We started from an antibody Fv, a heavy and a light variable domain, set against a flavodoxin domain-containing protein from Anaerolineae. How it sat was uncertain, because the modelling could not place it reliably on the target. Every structure and every shift in binding described here was computed, and none was checked by measurement.

The target sequence was: MTYRILIAYASKYGATAEIARKIGEILSESGLKVTVLAADKVTDVTPFDAVVLGSAVYGGSWRKEAVQFLEDYQASLTKIPIWLFSSGPMGVGNPATLTQGWHFPSAQLPIANHIHARDIALFNGVLDVDKLSFIEKQVIKEFQSPSGDFRDWNAIRNWAVSIAVSLRPEVAE

The starting design was: VH: QVQLVQSGAEVKKPGASVKVSCKASGYTFTDYFMHWVRQAPGQGLEWMGYINPRKGRAKYNEKFKGKATMTSDTSASTAYMELSSLRSDDTAVYYCARDGDDGDSLGYWGQGTTVTVSS VL: DIVMTQSPSTLSASVGDRVTITCKASQSVNFLLAWYQQKPGKAPKLLISDASSLQSGVPSRFSGSGSGTEFTLTISSLQPDDFATYFCQQHLDALRTFGQGTKLEIK

A model of the two together, with the target as the first chain:
């Protein structure tokens, strides 16, 4: 039986979309039938056996498209396994240390608990200073991080593999 | 070129309703949320809500729940906002505005539709 | 609701002046702050998003700065075309809120 998984994402600058696509590649290599879509383009989750939903995070908030996805589909999502992830421009180092324990927006915790999210991950993101004007570079201090791609692709890969193992244990071997 | 063209000015009596249209061109209509913003005479800008045209789903500023209804017609690339049970304090200019390329700010605006409610 | 408060409400200045408009948020909006210009009888125009990101086609004399709760819009050398009302807007919260506006009058 082919196991169908949806990877939905909400991205502001593209970094979260790249993470979603990489998770999709890894799950597809594990023998899953994968669909990767922007969350606002998803009109029905019932064709899928599992869901991964991720959002960029700014100021501790998820993108409106991901919030709407949770609100619209929470009844259906109680019936299938779902994984959640957040990605933000956190800088160099361990996300848990950089965020002082923050891992998920509190406003969406009730929905996440209601749908029985299997795991909630937090990943480093990208900040591209090269696209900023001289004046915009003064604002970089506000990000509390230097410019760069801080994504830990090994952490992302390991998380995606853990999802594959959870869904198809014999395929992960 | 992104363009948002709104329907013409409306003069209505209290208790009536009005439906303002916003026809989009120059982009894929279903790829971006459409917002509505109110400006009463001599006043500032007030966000009313948005619609996701792909899903036909709207989210409203609580102030306008029950007053405004936002819909869209994807085959016509047109967003609509209907105001019901009009009162004199609904007199305003109503703008449609599309998400900017960043998905957050209001990057493109219609020309505005003046709705006048008078006895 | 995140309340956005602009100052001053009205500003009179001459062509060539450097002008600064301030926007304060009632709670942190990170860098998710936009500035709009509105000329009489016209729709608002997005000038700046993300506190400091200048929109395509906006003259370089416009700049934005700030983060958290306090933001500024600066026009380095005022031109006649800059007579307008300016609005800030936070775009962090799903419930978007605008400042009350600053009317820039040219003497």
């Amino acid at each position: 039986m082919t196991y169908r998984i949806l990877i939905a994402y909400a991205s502001k600058y593209g970094a979260t979309a790249e993470i979603a696509r990489k998770i999709g590649e890894i799950l597809s290599e594990s023998g899953l039938k994968v669909t990767v879509l922007a969350a606002d383009k998803v009109t029905d989750v019932t064709p899928f056996d599992a869901v991964v939903l991720g959002s960029a995070v700014y100021g501790g908030s998820w993108r409106k498209e991901a919030v709407q996805f949770l609100e619209d589909y929470q009844a259906s999502l109680t019936k299938i396994p779902i994984w959640l992830f957040s990605s933000g421009p956190m800088g160099v180092g361990n996300p848990a240390t950089l965020t002082q324990g923050w891992h998920f927006p509190s406003a969406q915790l009730p929905i996440a608990n209601h749908i029985h999210a299997r795991d909630i991950a937090l990943f480093n993101g990208v900040l591209d200073v090269d696209k900023l004007s001289f004046i915009e570079k003064q604002v970089i201090k506000e990000f509390q991080s230097p410019s760069g791609d801080f994504r830990d692709w090994n952490a992302i890969r390991n998380w995606a593999v853990s999802i594959a193992v959870s869904l198809r244990p014999e395929v992960a071997e | 070129q992104v363009q948002l063209v709104q329907s013409g000015a409306e003069v209505k009596k209290p208790g009536a309703s009005v439906k303002v249209s916003c026809k989009a061109s120059g982009y894929t209509f279903t790829d971006y949320f459409m917002h509505w913003v109110r400006q009463a005479p001599g006043q500032g800008l007030e966000w009313m809500g948005y619609i996701n045209p792909r899903k036909g789903r709207a989210k409203y500023n609580e102030k306008f729940k029950g007053k405004a209804t936002m819909t869209s017609d994807t085959s016509a690339s047109t967003a609509y906002m209907e105001l019901s049970s009009l009162r004199s304090d609904d007199t305003a200019v109503y703008y449609c505005a599309r998400d900017g390329d960043d998905g957050d700010s209001l990057g493109y605006w219609g020309q505005g539709t003046t709705v006048t409610v008078s006895s | 609701d995140i309340v956005m408060t602009q100052s001053p409400s009205t500003l009179s200045a001459s062509v060539g002046d450097r002008v600064t408009i301030t926007c304060k948020a009632s709670q942190s909006v990170n860098f998710l702050l936009a500035w709009y210009q509105q000329k009489p009888g016209k729709a608002p125009k997005l000038l700046i998003s993300d506190a400091s990101s200048l929109q395509s086609g906006v003259p370089s004399r416009f700049s934005g700065s700030g983060s958290g709760t306090e933001f500024t819009l600066t026009i380095s050398s005022l031109q006649p075309d800059d007579f307008a009302t300016y609005f800030c807007q936070q775009h962090l919260d799903a419930l978007r809120t605008f400042g009350q506006g600053t009317k820039l009058e040219i003497k």

Binder residues were labelled heavy or light and numbered sequentially along each chain, without an antibody numbering scheme. Each round compared one replacement with the parent, the best design up to that point.

Round one tried light L92F, exchanging a CDR-L3 leucine, whose partners were unknown, for a larger aromatic ring. It seemed from the prediction that this left affinity for the target lower. The variant could not be placed reliably either, so no contact explained the loss.

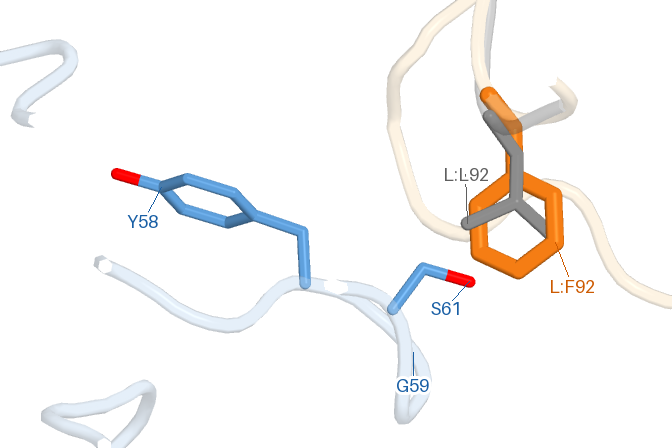
Light L92F is shown with target Tyr58, Gly59 and Ser61, with the old side chain gray, the new one orange and target residues blue, as in all close-ups. The close-ups each come from a single predicted structure, whose polar contacts are dashed; the text follows the consensus of the predictions, so the two can differ.

Round two, light D50G, removed an acidic side chain from CDR-L2, again with no known contacts. The binder probably held the target less tightly, as modelled. Its position stayed unsettled, though either the lost charge or a floppier loop could have been responsible.

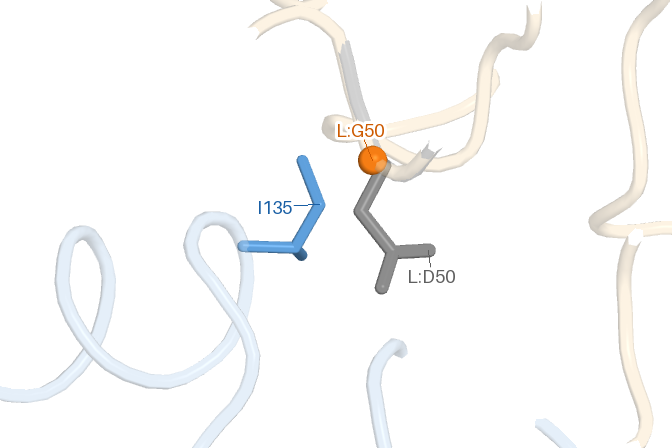
Light D50G is shown near target Ile135, with the old binder laid onto the new pose.

In round three, heavy D99S turned a CDR-H3 aspartate of uncertain role into a small, neutral serine. Taken on its own, this appeared to disfavor predicted binding. No dependable contacts emerged, leaving only a suggestion that the carboxylate was useful.

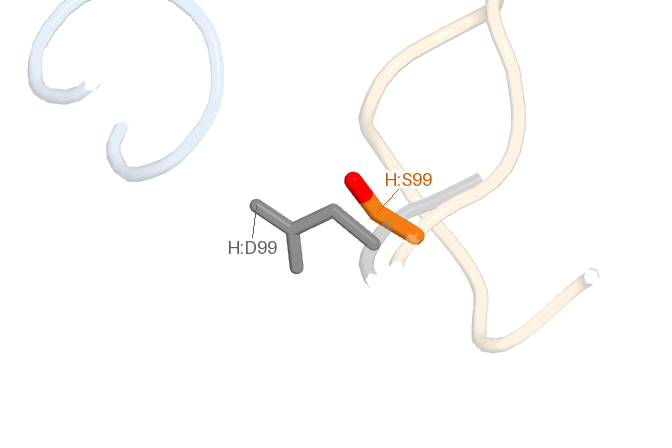
Heavy D99S is shown with the old binder laid onto the new pose and no target residue close enough to draw.

Round four returned to the CDR-L2 aspartate with light D50P. Our calculations indicated that proline disfavored complex formation, and the binding arrangement remained unclear. Glycine loosens a backbone and proline stiffens it, so the simplest shared explanation was the missing acidic side chain.

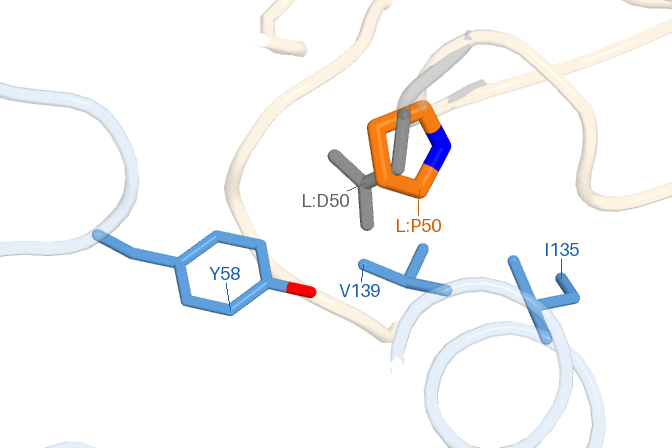
Light D50P is shown with target Tyr58, Ile135 and Val139, with the old binder laid onto the new pose.

Round five, heavy D102Y, put a tyrosine in place of another CDR-H3 aspartate with unresolved partners. Predicted affinity seemed to come out lower. There was no trustworthy interface to tell us whether added bulk or lost charge mattered more.

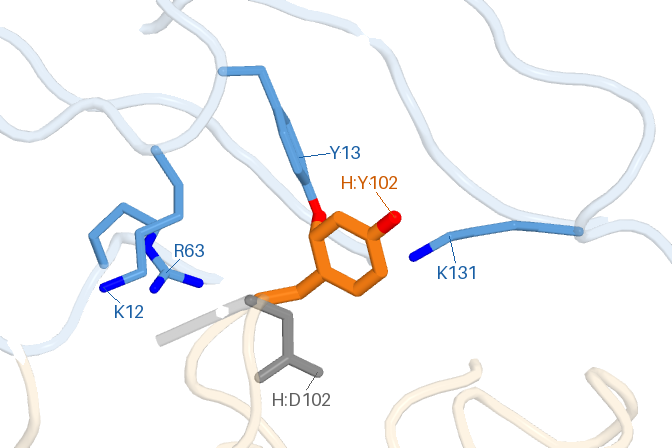
Heavy D102Y is shown with target Lys12, Tyr13, Arg63 and Lys131.

Round six moved to CDR-H2, whose contacts were equally uncertain, and traded a flexible positive side chain for a ring with heavy K55Y. By the prediction, this probably loosened binding. The structures offered no firm reason.

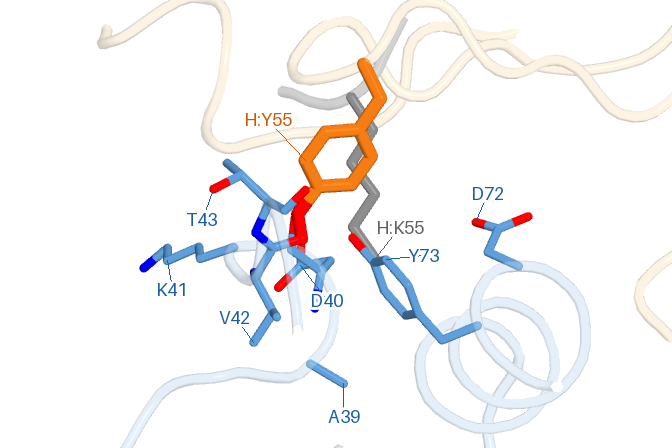
Heavy K55Y is shown with target Ala39 through Thr43, Asp72 and Tyr73.

In round seven, heavy D102R reversed the charge of the aspartate from round five. By itself, the reversal appeared to work against computed binding. Contacts again could not be assigned, but losses with both tyrosine and arginine suggested a preference for negative charge.

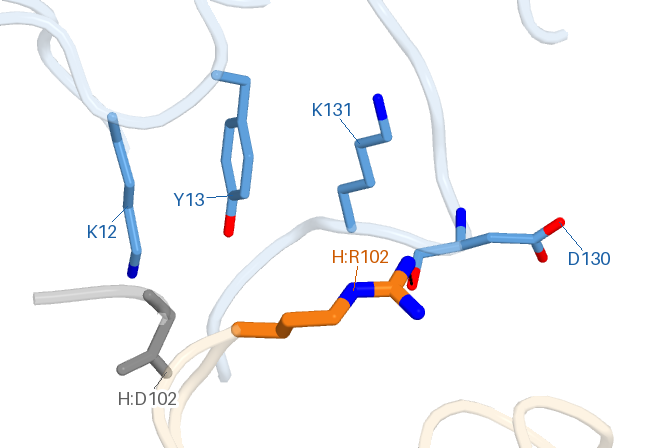
Heavy D102R is shown with target Lys12, Tyr13, Asp130 and Lys131.

Round eight, heavy N52D, converted a CDR-H2 amide with no established partner into an acid of nearly the same shape. The calculations indicated that this disfavored the complex. Without a settled pose, we could only suspect the new charge or the loss of a hydrogen-bond donor.

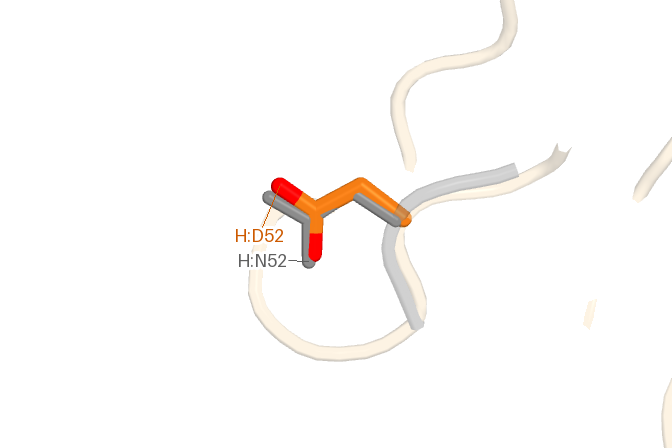
Heavy N52D is shown with the old binder laid onto the new pose and no target residue within drawing range.

Round nine, light F31I, swapped a CDR-L1 ring of unknown contacts for a branched aliphatic side chain. This seemed to leave modelled affinity lower. The placement was still doubtful, but being hydrophobic was apparently not enough at this position.

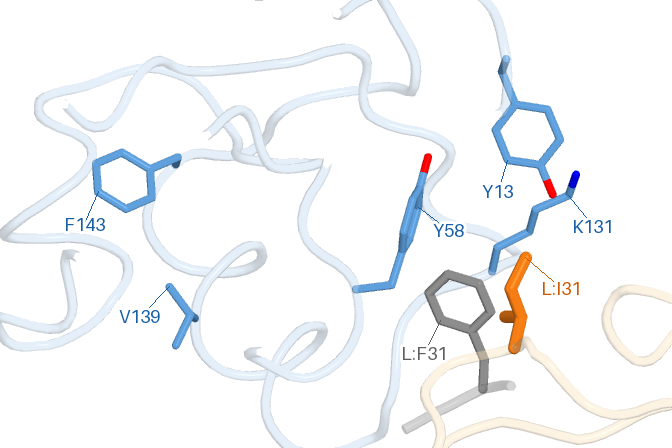
Light F31I is shown with target Tyr13, Tyr58, Lys131, Val139 and Phe143.

Round ten, heavy D31K, reversed a charge in CDR-H1, where no contact could be assigned to the aspartate. The variant was predicted to bind less tightly. Nothing reliable in the structure accounted for that, and the starting design remained the parent.

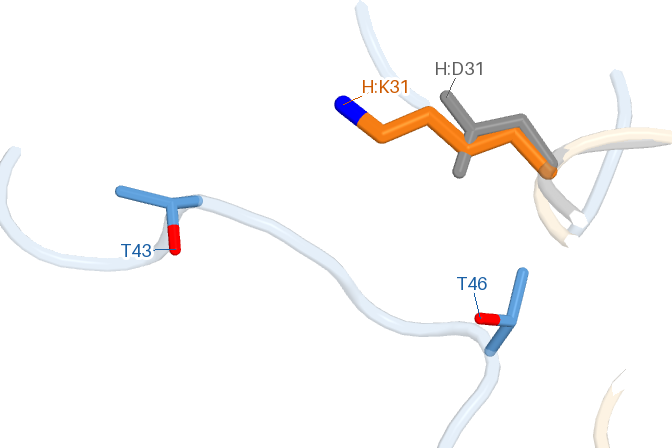
Heavy D31K is shown with target Thr43 and Thr46, with the old binder laid onto the new pose.

Round eleven, light A94H, replaced a small CDR-L3 alanine, its surroundings also unresolved, with a polar ring. Taken on its own, this appeared to favor predicted binding, and the variant became the parent. The binder could now be placed on the target, yet light His94 made no consistent contact with it. The effect may have been indirect, perhaps through the shape of the loop.

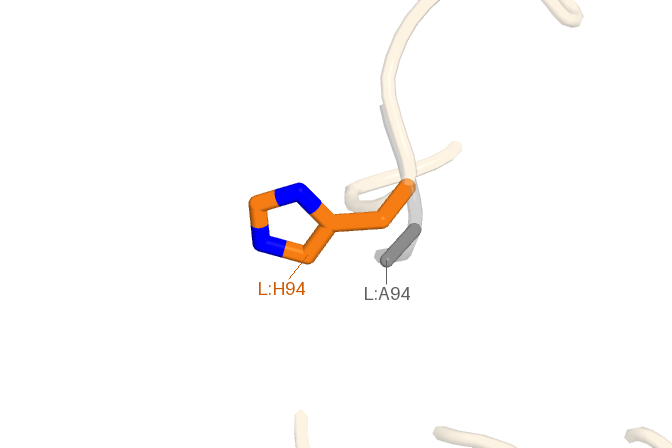
Light A94H is shown with no target residue close enough to draw.

Round twelve tried light L92F on this new parent, where the leucine rested against target Tyr58 and Gly59. Our calculations indicated that the replacement strongly disfavored complex formation. The variant no longer had a dependable pose. Phenylalanine had now lost in both backgrounds, possibly because its rigid ring was too bulky to lie against that target loop.

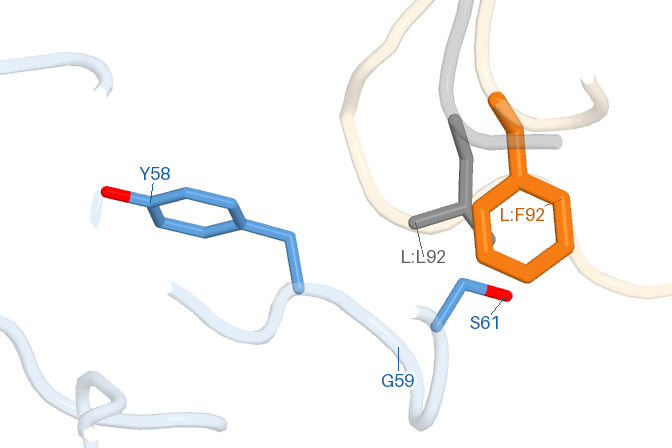
Light L92F is shown with target Tyr58, Gly59 and Ser61.

Round thirteen was heavy R54K in CDR-H2. The arginine hydrogen-bonded to the backbone of target Asp40 and lay against target Lys41 and Thr43, despite sharing a positive charge with that lysine. The replacement seemed to leave predicted affinity far lower, and the placement became uncertain. Since the charge was preserved, what mattered was probably arginine's reach and its flat, hydrogen-bonding guanidinium group.

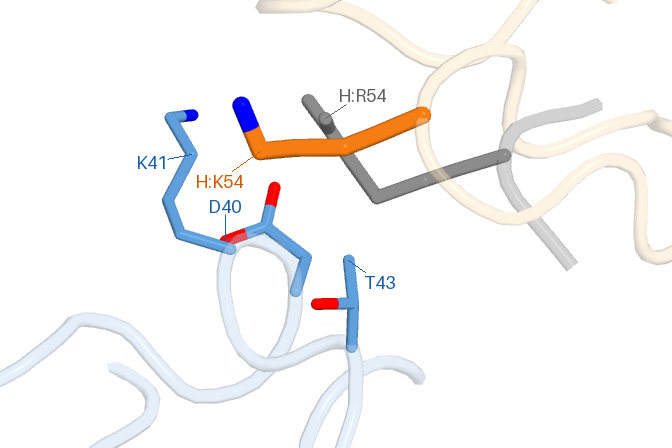
Heavy R54K is shown with target Asp40, Lys41 and Thr43.

Round fourteen, heavy F33W, enlarged a CDR-H1 ring that sat against Lys64, Glu65 and Gln68 on a target helix. As modelled, this probably left the binder holding the target more tightly, and it was carried forward with light A94H.

Tryptophan kept the same packing and added a hydrogen bond to target Asp40, something a phenylalanine side chain cannot make. Nearby, heavy Asn52 gained a hydrogen bond and heavy Arg54 a salt bridge to that same aspartate. Heavy Lys55 gave up its contact with target Tyr73 and hydrogen-bonded to the backbone of target Ala39. The gain plausibly came from the broader ring, this polar network, or both.

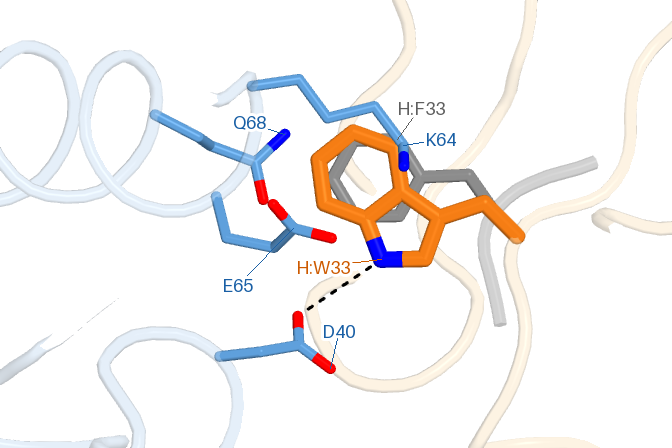
Heavy F33W is shown with target Asp40, Lys64, Glu65 and Gln68.

Round fifteen, light R96Y, replaced a CDR-L3 arginine whose positive charge lay close to target Lys64. By itself, the change appeared to favor computed binding, and it joined the parent. The tyrosine only grazed that lysine, so relief of repulsion was a likelier cause than new packing. Meanwhile, the bonds to target Asp40 just gained by heavy Trp33, Asn52 and Arg54 disappeared, which suggested that they were dispensable.

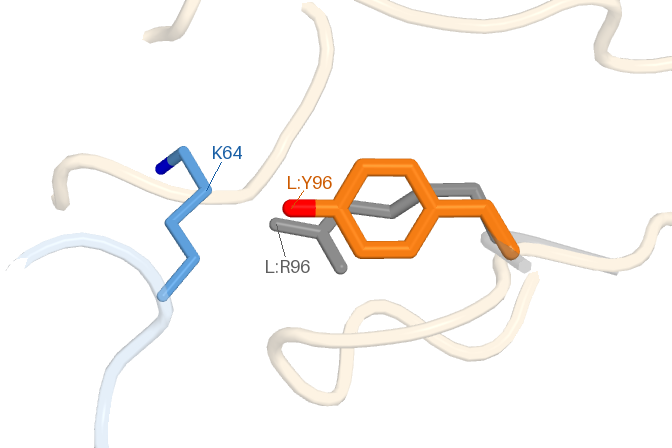
Light R96Y is shown with target Lys64.

Round sixteen, heavy W33R, put a long, charged side chain where the tryptophan covered target Lys64, Glu65 and Gln68. The calculations indicated that this greatly disfavored the complex, so the parent stayed. No reliable pose remained. Although target Glu65 offered a possible partner, arginine probably sacrificed the aromatic packing and may have brought positive charge back beside target Lys64.

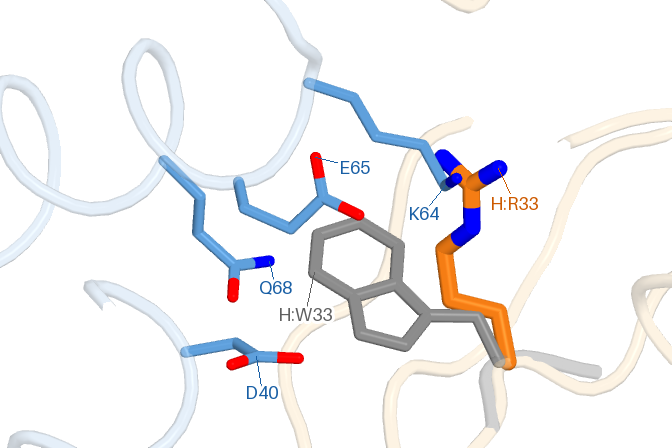
Heavy W33R is shown with target Asp40, Lys64, Glu65 and Gln68.

The best design overall was the one from round fifteen, carrying light A94H, heavy F33W and light R96Y. It was predicted to bind far better than the start, although its modelled interface was only moderately certain.

Its sequence was: VH: QVQLVQSGAEVKKPGASVKVSCKASGYTFTDYWMHWVRQAPGQGLEWMGYINPRKGRAKYNEKFKGKATMTSDTSASTAYMELSSLRSDDTAVYYCARDGDDGDSLGYWGQGTTVTVSS VL: DIVMTQSPSTLSASVGDRVTITCKASQSVNFLLAWYQQKPGKAPKLLISDASSLQSGVPSRFSGSGSGTEFTLTISSLQPDDFATYFCQQHLDHLYTFGQGTKLEIK

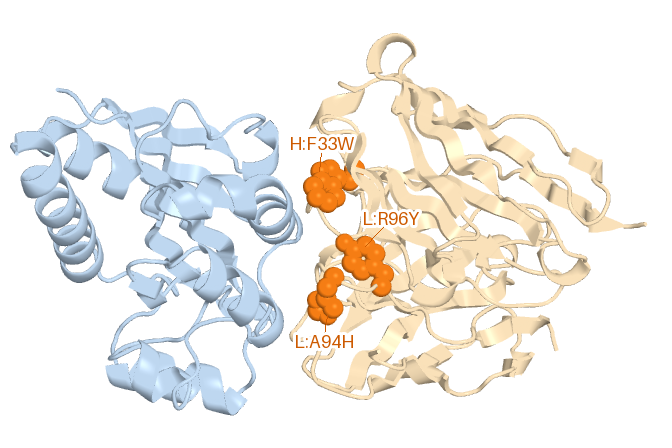
The whole final complex is shown with the target pale blue, the binder pale orange and the side chains that differ from the start as orange spheres.

So what did this target want from a binder? First, the predictions favored acids facing its basic residues. In the final model, heavy Asp99 formed a salt bridge with target Lys64, heavy Asp102 and light Asp50 with target Lys12, and heavy Asp104 with target Lys12 and Arg63. Light Asp50 also hydrogen-bonded to target Tyr13, while the backbone of heavy Asp102 and Gly103 bonded to target Arg63 and Lys64, respectively. In hindsight, those salt bridges offered a likely reason for the early losses at heavy 99, heavy 102 and light 50.

Second, they favored hydrogen-bond donors and positive charges in CDR-H2. Heavy Lys55 and Arg57 paired with target Asp72, heavy Asn52 bonded to target Gln68, and heavy Arg54 and Lys55 reached the target backbone at Asp40 and Val42, respectively.

Third, they favored packing groups of particular shapes: heavy Trp33 and Tyr50 against the helix bearing target Lys64, light Phe31 against target Tyr13, Tyr58 and Lys131, and light Leu32 and Leu92 along the target loop at Tyr58 and Gly59. Histidine at light 94 and neutral tyrosine at light 96 were preferred despite little or no direct contact.

Finally, the predictions argued against removing the paired acids, placing positive charge beside target Lys64, or putting phenylalanine at light 92. They also discouraged treating similar side chains as interchangeable, whether lysine for heavy Arg54, aspartate for heavy Asn52 or isoleucine for light Phe31.